# Shaping a nanobody against a TetR family regulator

The target was a TetR family transcriptional regulator: MGRPRTFDIDAAVDRAMELFWRQGFEATSTEDLVGGLGIARGSLYKAFGSKEQLYALALRRYCQRHAVGLIEVLDRAEQVRPAIRAVLLELVEADLADPELGCLLVNAATERSAHPDTVQQVSRTMGQIESALAGALERARVRGEIAADKKPQELAQFLTTFLQGLRVMGKARADRAFLDNAVEVALGALD

The starting binder was a nanobody, numbered sequentially here rather than by an antibody scheme: EVQLVESGGGLVQPGGSLTLSCAASGFGSTLRVSAWYRQAPGKKRELVAYINYSGIADYMDSVKGRFTISRDNAKNSVYLQMNSLRAEDTAVYYCAKVWYSYSLEYDELVDYWGQGTLVTVSS

In silico complex, binder last:
């Protein structure tokens, strides 16, 4: 039987997630992780194996937290247009409040496009968001909230794509009027 | 790890006032929304108020006009000013933090909880 663990694994992954989110994969050194997590180098390697493996855990943690909340809102929405609007404007508020962070999924895709495991995780999460949007839009079409000739899968593809561009422009310091206008035009696709 | 420590609870008469404080420590600068929940004995925990990073606040209907949520970013602290207290406000009050306000409707999506502070309103 080994010694009791000297640190909380979940808390360490949360802290690593925030370091990678702010600094990126390449700019976050093993020394940064050791210092930021407050654990010995040996403990870092014993628990996680490598910086690459810790990054994968951090990215999964990020996806779980963002995708689950978004999916729940869409799954429970009684009106799809207000629900999508509220989500998009909440993301606008978040990005204006702390533009250095942006979306870790977008950051990971752009920084690590040559890394299949990273790309696969990003693609999987984007697919989950797309599926939630398509489902909400299909239910809205069935109940008559959006027109019968709308195509929920195509709208979901558009909104998933639009969402990422919105996050990039928030990170690029586009002002509120810019972002609000873009959201309203995007919602026009539902009309 | 983010730790949230509430204080300021106590016994107060109906019509009285209390200020609850929530001090955050550890890594929490990326958690954008702070909230107060409460749980009366035998009842479900319910959202009372929240404030996002931009300072936009919202309240449950029963406390609007009586409670005010505020924050001090320099001290990494969130406050709940409770005025005109009623017996039905008796509960353990919990500080909470999440990434986005839409997660607040689902207890299981709250990222961090405080330990709670008891507020008792009785004559």
């Amino acid at each position: 039987m080994g010694r009791p663990r000297t640190f909380d694994i979940d808390a360490a992954v949360d802290r690593a997630m925030e370091l990678f989110w702010r600094q990126g994969f390449e700019a976050t050194s093993t020394e940064d992780l050791v210092g930021g997590l407050g654990i010995a180098r040996g403990s870092l390697y014993k628990a996680f194996g490598s910086k690459e493996q810790l990054y994968a855990l951090a990215l999964r943690r990020y996806c779980q937290r963002h995708a689950v909340g978004l999916i729940e809102v869409l799954d429970r929405a009684e009106q799809v247009r207000p629900a999508i609007r509220a989500v998009l404007l909440e993301l606008v508020e978040a990005d204006l409040a702390d533009p250095e962070l942006g979306c870790l999924l977008v950051n990971a895709a752009t920084e690590r496009s040559a890394h299949p495991d990273t790309v696969q995780q990003v693609s999987r999460t984007m697919g989950q968001i797309e599926s939630a949007l398509a489902g909400a839009l299909e239910r809205a079409r069935v109940r008559g909230e959006i027109a019968a000739d709308k195509k929920p899968q195509e709208l979901a593809q558009f909104l998933t794509t639009f969402l990422q561009g919105l996050r990039v422009m928030g990170k690029a310091r586009a002002d509120r009027a810019f972002l609000d206008n873009a959201v309203e035009v995007a919602l026009g696709a539902l009309d | 790890e983010v730790q949230l420590v509430e204080s300021g609870g106590g016994l107060v008469q109906p019509g009285g006032s209390l200020t609850l404080s929530c001090a955050a420590s550890g890594f929490g600068s990326t958690l954008r929304v702070s909230a107060w929940y409460r749980q009366a004995p035998g009842k479900k925990r319910e959202l009372v108020a929240y404030i996002n990073y931009s300072g936009i606040a919202d309240y449950m209907d029963s406390v609007k006009g009586r409670f005010t949520i505020s924050r001090d970013n320099a001290k990494n602290s969130v406050y709940l000013q409770m005025n005109s207290l009623r017996a039905e406000d008796t509960a353990v009050y919990y500080c909470a933090k999440v990434w986005y306000s839409y997660s607040l409707e689902y207890d299981e999506l709250v990222d961090y909880w405080g330990q709670g502070t008891l507020v008792t309103v009785s004559s």

All structures and binding effects below were predicted by computation, and none was measured.

## CDR3 and its neighbouring loops

As a result of mutating Y to G at position 106, predicted affinity fell sharply. In the starting design, this CDR3 tyrosine lay against target E72 and R76. With glycine, the binder could not be placed reliably. Glycine removes the side chain and loosens the backbone, and either effect may have mattered.

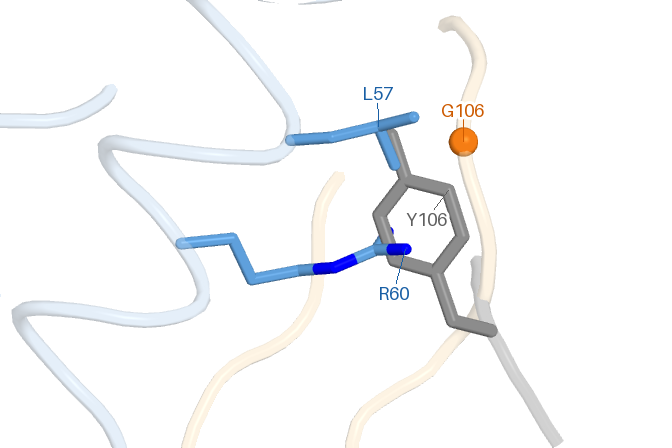
Y to G at position 106, with the old binder laid onto the new pose, the old side chain gray, the new residue orange, and target L57 and R60 blue. Here and below, any dashes link polar atoms that lie close in one sampled model; the text counts only contacts that most of the models share.

The variant with D to L at position 111 was set against the current lead, still the starting design, and its computed binding was far inferior. D111 in CDR3 had touched target R65 and formed a salt bridge with it. Leucine is similar in size but uncharged, so losing that pairing plausibly explains why no dependable pose emerged.

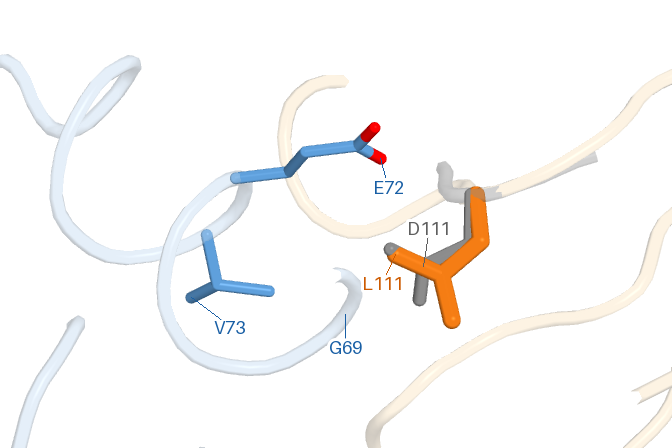
D to L at position 111, with the old binder overlaid on the new pose and target G69, E72 and V73 drawn.

Given T to F at position 30 and S to L at position 54, the binder was expected to bind much worse. T30 in CDR1 had rested on target E18, while S54 in CDR2 had hydrogen-bonded to target E93. Larger hydrophobic groups may suit these acidic neighbours poorly, but the new pose was uncertain and neither mutation was tested alone.

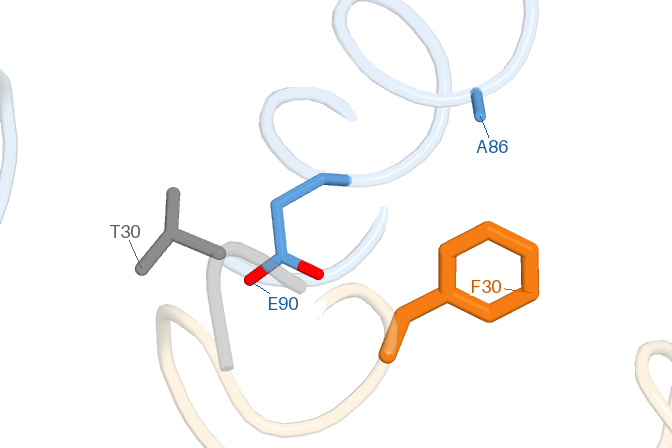
T to F at position 30, with the old binder overlaid on the new pose and target A86 and E90 drawn.

For W to F at position 99 with Y to S at position 102, the model gave severely impaired binding. In CDR3, W99 had contacted target W21 and R65, and Y102 had covered target G69, V73 and E90. Shrinking both left no convincing placement, probably because too much packing surface was lost, though their separate contributions remained unknown.

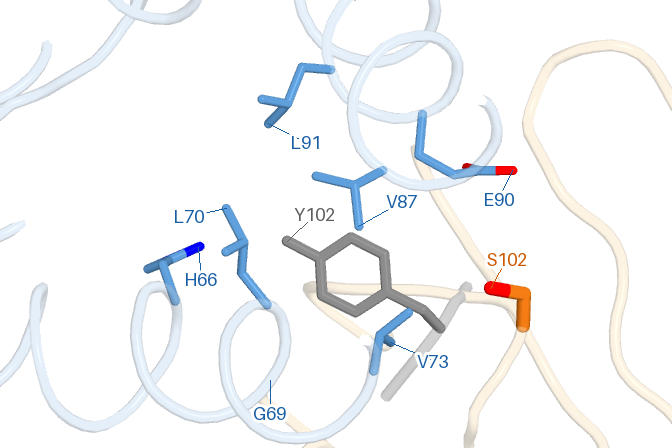
Y to S at position 102, among target H66, G69, L70, V73, V87, E90 and L91.

The variant with Y to S at position 53 and S to T at position 103 had a higher predicted affinity than the current lead. In CDR2, Y53 had leaned on target A97, which serine only grazed. In CDR3, threonine's extra methyl group accompanied firmer contact with target G69. Binder Y106 also gained contact with target V73, and binder E108 with target R76. Either mutation could have been responsible, and both were carried forward.

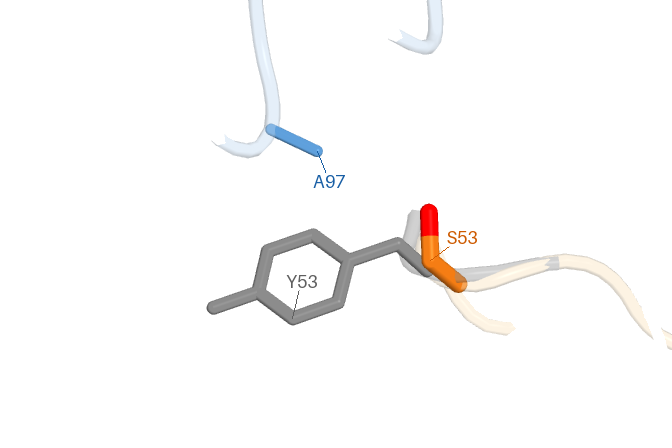
Y to S at position 53, beside target A97.

## The CDR3 aromatics and the base of CDR1

With Y to D at position 106, predicted affinity roughly held. The tyrosine had packed against target V73 and R76, whereas aspartate sat against the similarly charged target E72. The pose shifted: binder T30 reached target E18 and L101, and binder R32 formed a salt bridge with target D98. The losses included binder Y100's hydrogen bond to target H66. These changes may have cancelled out, and the current lead kept Y106.

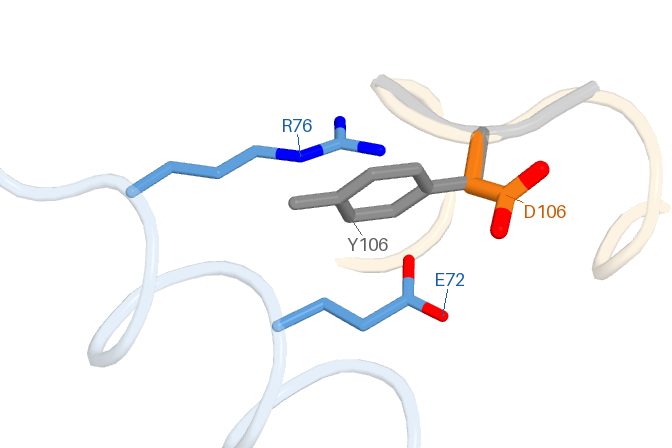
Y to D at position 106, with the old binder overlaid on the new pose and target E72 and R76 drawn.

Compared with the current lead, the variant with Y to F at position 100 showed far inferior modelled binding. Phenylalanine still packed against target H66, E90 and L91, and even reached A94, but it lacked the hydroxyl for a hydrogen bond to H66. Binder F27, R32 and E108 also lost contacts. In this pose, a ring without a polar group was apparently insufficient.

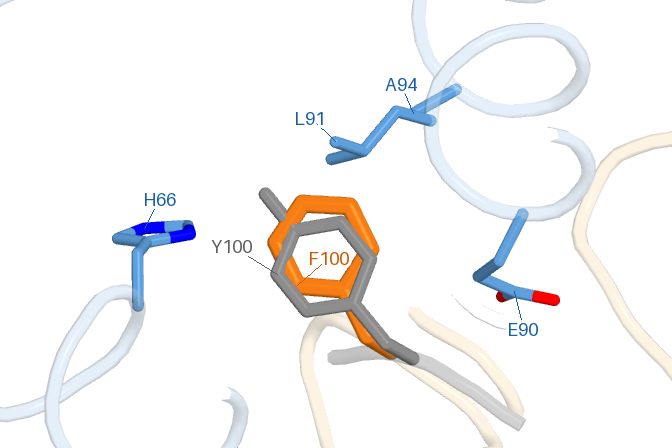
Y to F at position 100, among target H66, E90, L91 and A94.

Given S to T at position 34, the binder was expected to bind about as well as before. Neither residue at this CDR1 position made lasting contact with the target, so the extra methyl presumably had little to act on. The mutation was not kept.

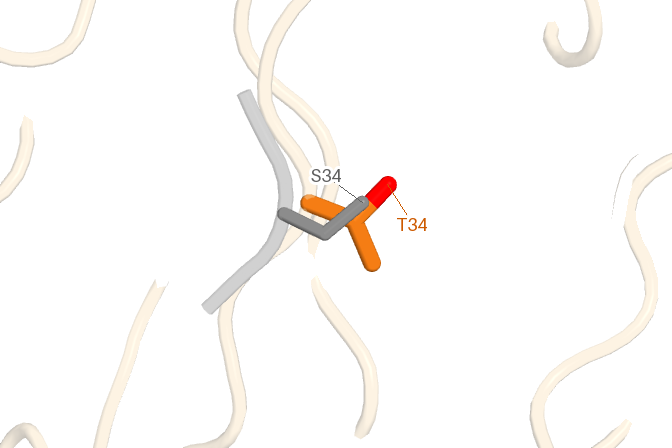
S to T at position 34, with no target residue near enough to draw.

## Around target E90 and R76

For S to A at position 101, the model gave improved binding. This CDR3 serine had hydrogen-bonded to target E90. Alanine packed against E90 and bonded to it through the backbone, suggesting that the hydroxyl was dispensable. Binder S53 gained a hydrogen bond to target E90 and contact with E93, while binder R32 exchanged contact with target A94 for a salt bridge to D98. This variant became the current lead.

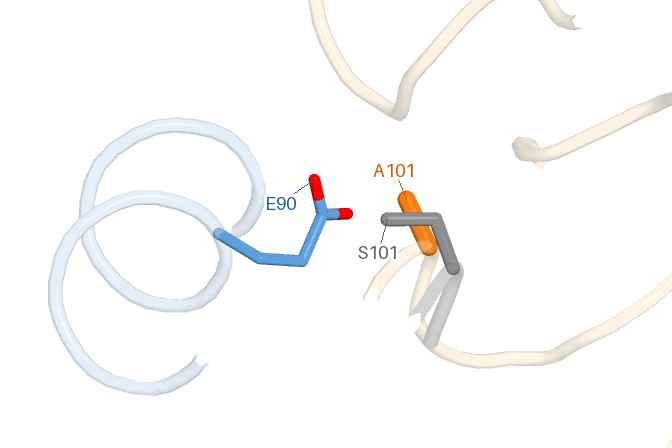
S to A at position 101, beside target E90.

With N to Y at position 52, predicted affinity was much lower than the current lead's. The CDR2 asparagine had touched target E93. Tyrosine kept that contact and added packing and a hydrogen bond with target E90. However, binder S53 lost its own bond to E90 and its contacts with target E93 and A94. The ring seems to have displaced a more useful neighbour.

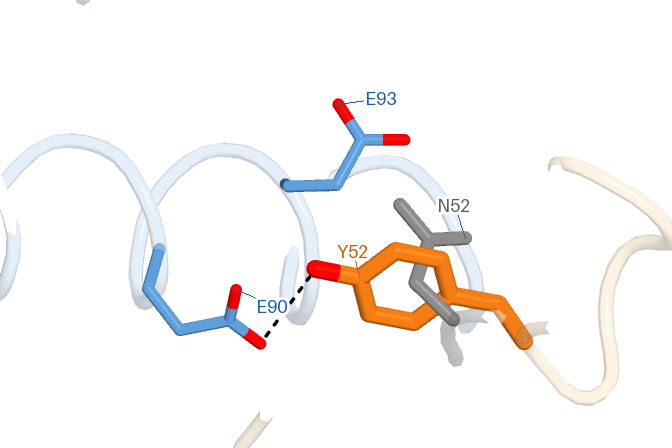
N to Y at position 52, with the old binder overlaid on the new pose and target E90 and E93 drawn.

As a result of Y to W at position 106, computed affinity decreased. Tryptophan still lay against target V73 and R76 but lacked tyrosine's hydrogen bond to the R76 backbone. Binder S53 again lost its hold on target E90, E93 and A94, so the larger ring may have disturbed the fit beyond its own site.

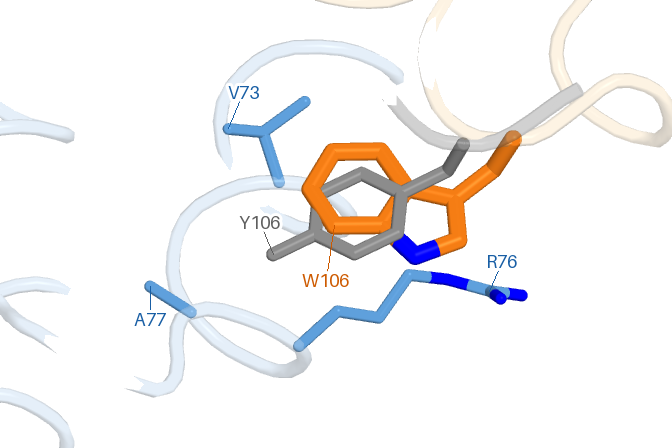
Y to W at position 106, near target V73, R76 and A77.

## The rim and the aromatic centre

The variant with G to I at position 28 was set against the current lead, and its predicted binding was superior. This CDR1 glycine had made no stable contact, and isoleucine only brushed target D14 and E18. Binder R32 gained packing against target D98, and binder L109 replaced E108 in packing against target R76. These small changes did not clearly explain the gain. I28 was carried forward.

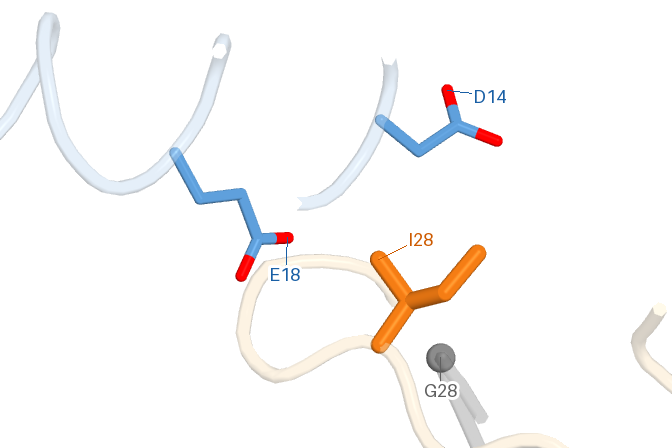
G to I at position 28, near target D14 and E18.

Given Y to H at position 100 and Y to W at position 106, the binder was expected to bind much as before. Histidine gave up tyrosine's packing but, unlike phenylalanine, preserved the hydrogen bond to target H66, which hinted that this bond mattered. W106 kept contact with target V73 and R76. The contacts left unclear why tryptophan's earlier cost was not apparent here, and neither mutation was retained.

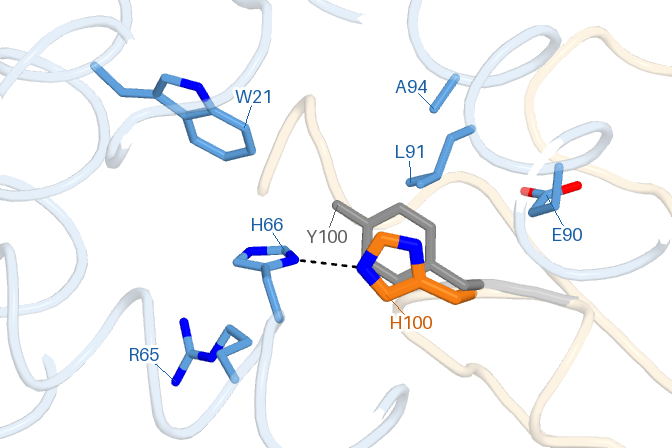
Y to H at position 100, among target W21, R65, H66, E90, L91 and A94.

For I to K at position 56, the model gave essentially unaltered binding. This CDR2 isoleucine had only skimmed target E93 and R176, and lysine found no steady partner. A nearby acid was evidently no guarantee of a salt bridge. The current lead kept I56.

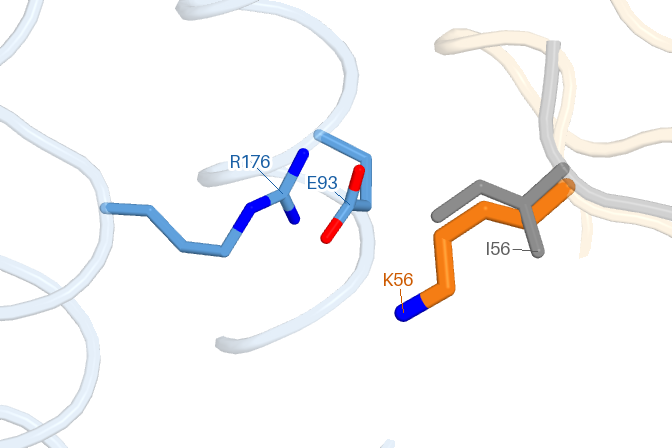
I to K at position 56, with target E93 and R176.

## CDR2 and CDR3 along the E90 helix

With S to I at position 53, predicted affinity was far lower than the current lead's. Serine had bonded to target E90 through both backbone and side chain while touching E93 and A94. Isoleucine kept only the A94 contact. It has no hydroxyl, and its branched bulk probably held the backbone away as well.

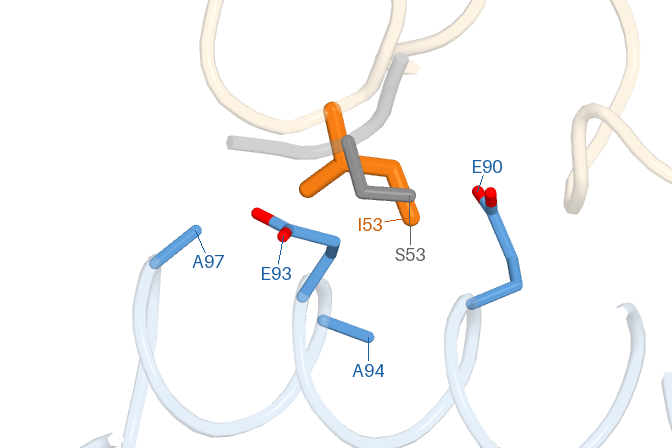
S to I at position 53, near target E90, E93, A94 and A97.

As a result of S to Y at position 54 and E to I at position 108, computed affinity dropped steeply. Y54 replaced serine's hydrogen bond to target E93 with bonds to the backbone of E93 and A94, while binder S53 lost its bond to target E90. In CDR3, E108's salt bridge with target R76 gave way to a glancing isoleucine contact. Crowding in CDR2, the lost charge pair or both could have been responsible.

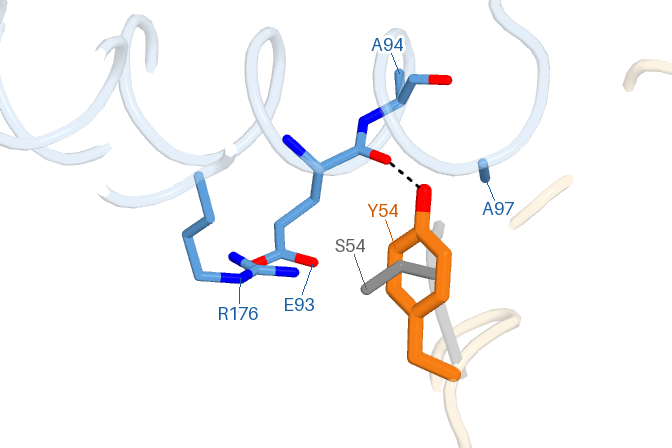
S to Y at position 54, near target E93, A94, A97 and R176.

Against the current lead, the variant with A to H at position 101 had far inferior modelled binding. Histidine kept alanine's contact with target E90 and added a hydrogen bond. Yet binder S53 lost its bond to that glutamate, and binder R32 stopped packing against target D98. Like serine at position 101, histidine may have competed with S53 for E90, with bulk as an added burden.

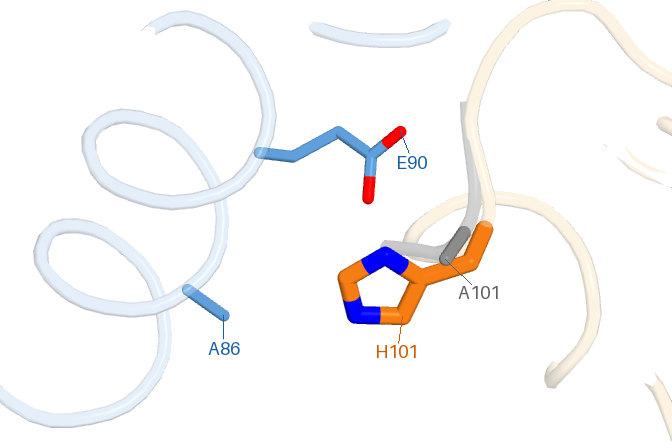
A to H at position 101, near target A86 and E90.

Given Y to I at position 102 and L to I at position 109, the binder was expected to bind much worse. I102 touched the same target residues as tyrosine: L70, V73, A86, V87 and E90. I109 kept target E72 but lost R76, and binder S53 and S54 lost contacts too, including the S53 bond to target E90. Isoleucine may fill the site at position 102 less well than a ring, but the two mutations were not separated.

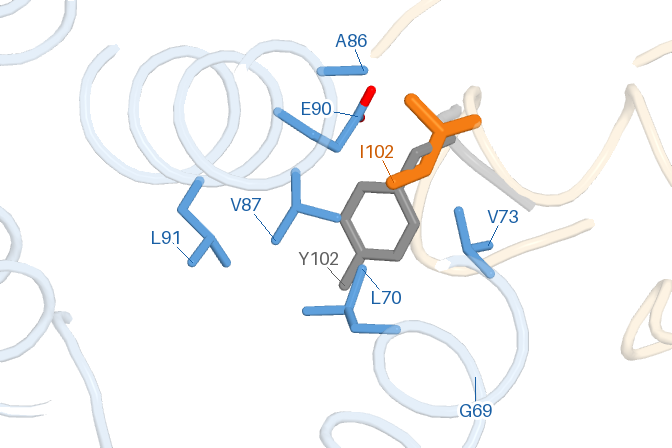
Y to I at position 102, among target G69, L70, V73, A86, V87, E90 and L91.

## The whole interface

The best design carried G to I at position 28, Y to S at position 53, S to A at position 101 and S to T at position 103. Its predicted binding was far better than the starting design's, and its interface was modelled with confidence.

Its sequence was: EVQLVESGGGLVQPGGSLTLSCAASGFISTLRVSAWYRQAPGKKRELVAYINSSGIADYMDSVKGRFTISRDNAKNSVYLQMNSLRAEDTAVYYCAKVWYAYTLEYDELVDYWGQGTLVTVSS

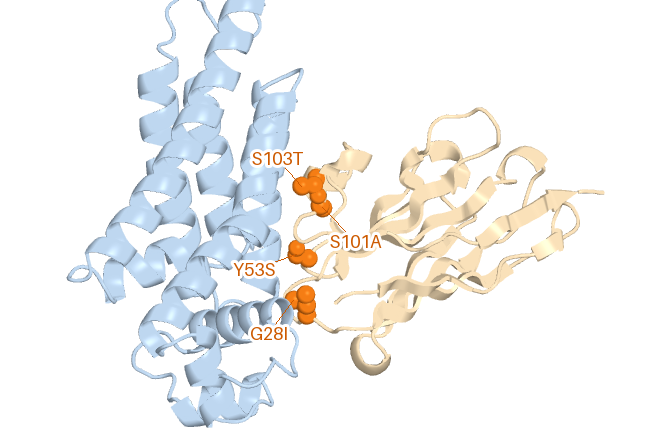
The final complex, with the target pale blue, the binder pale orange and the side chains that differ from the start as orange spheres.

The predictions favoured a CDR3 that laid aromatic side chains across the target's helices: W99 against target R65 and H66, Y102 on the largely hydrophobic patch around target L70, V73 and V87, and Y106 against target V73 and R76. Position 100 appeared to need a ring able to hydrogen-bond to target H66. Acidic residues at binder positions 111 and 108 seemed to suit the target's arginines, although 108 was only changed in a pair. Isoleucine was preferred to glycine at position 28, for unclear reasons.

Near target E90 and E93, the predictions favoured small side chains: alanine at binder position 101, serine at 53 and, less certainly, serine at 54. They argued against glycine at 106, leucine at 111 and phenylalanine at 100. They also argued against added bulk at 52, 53 or 101, which cost the hydrogen bond between binder S53 and target E90 even when the new side chain made a bond of its own.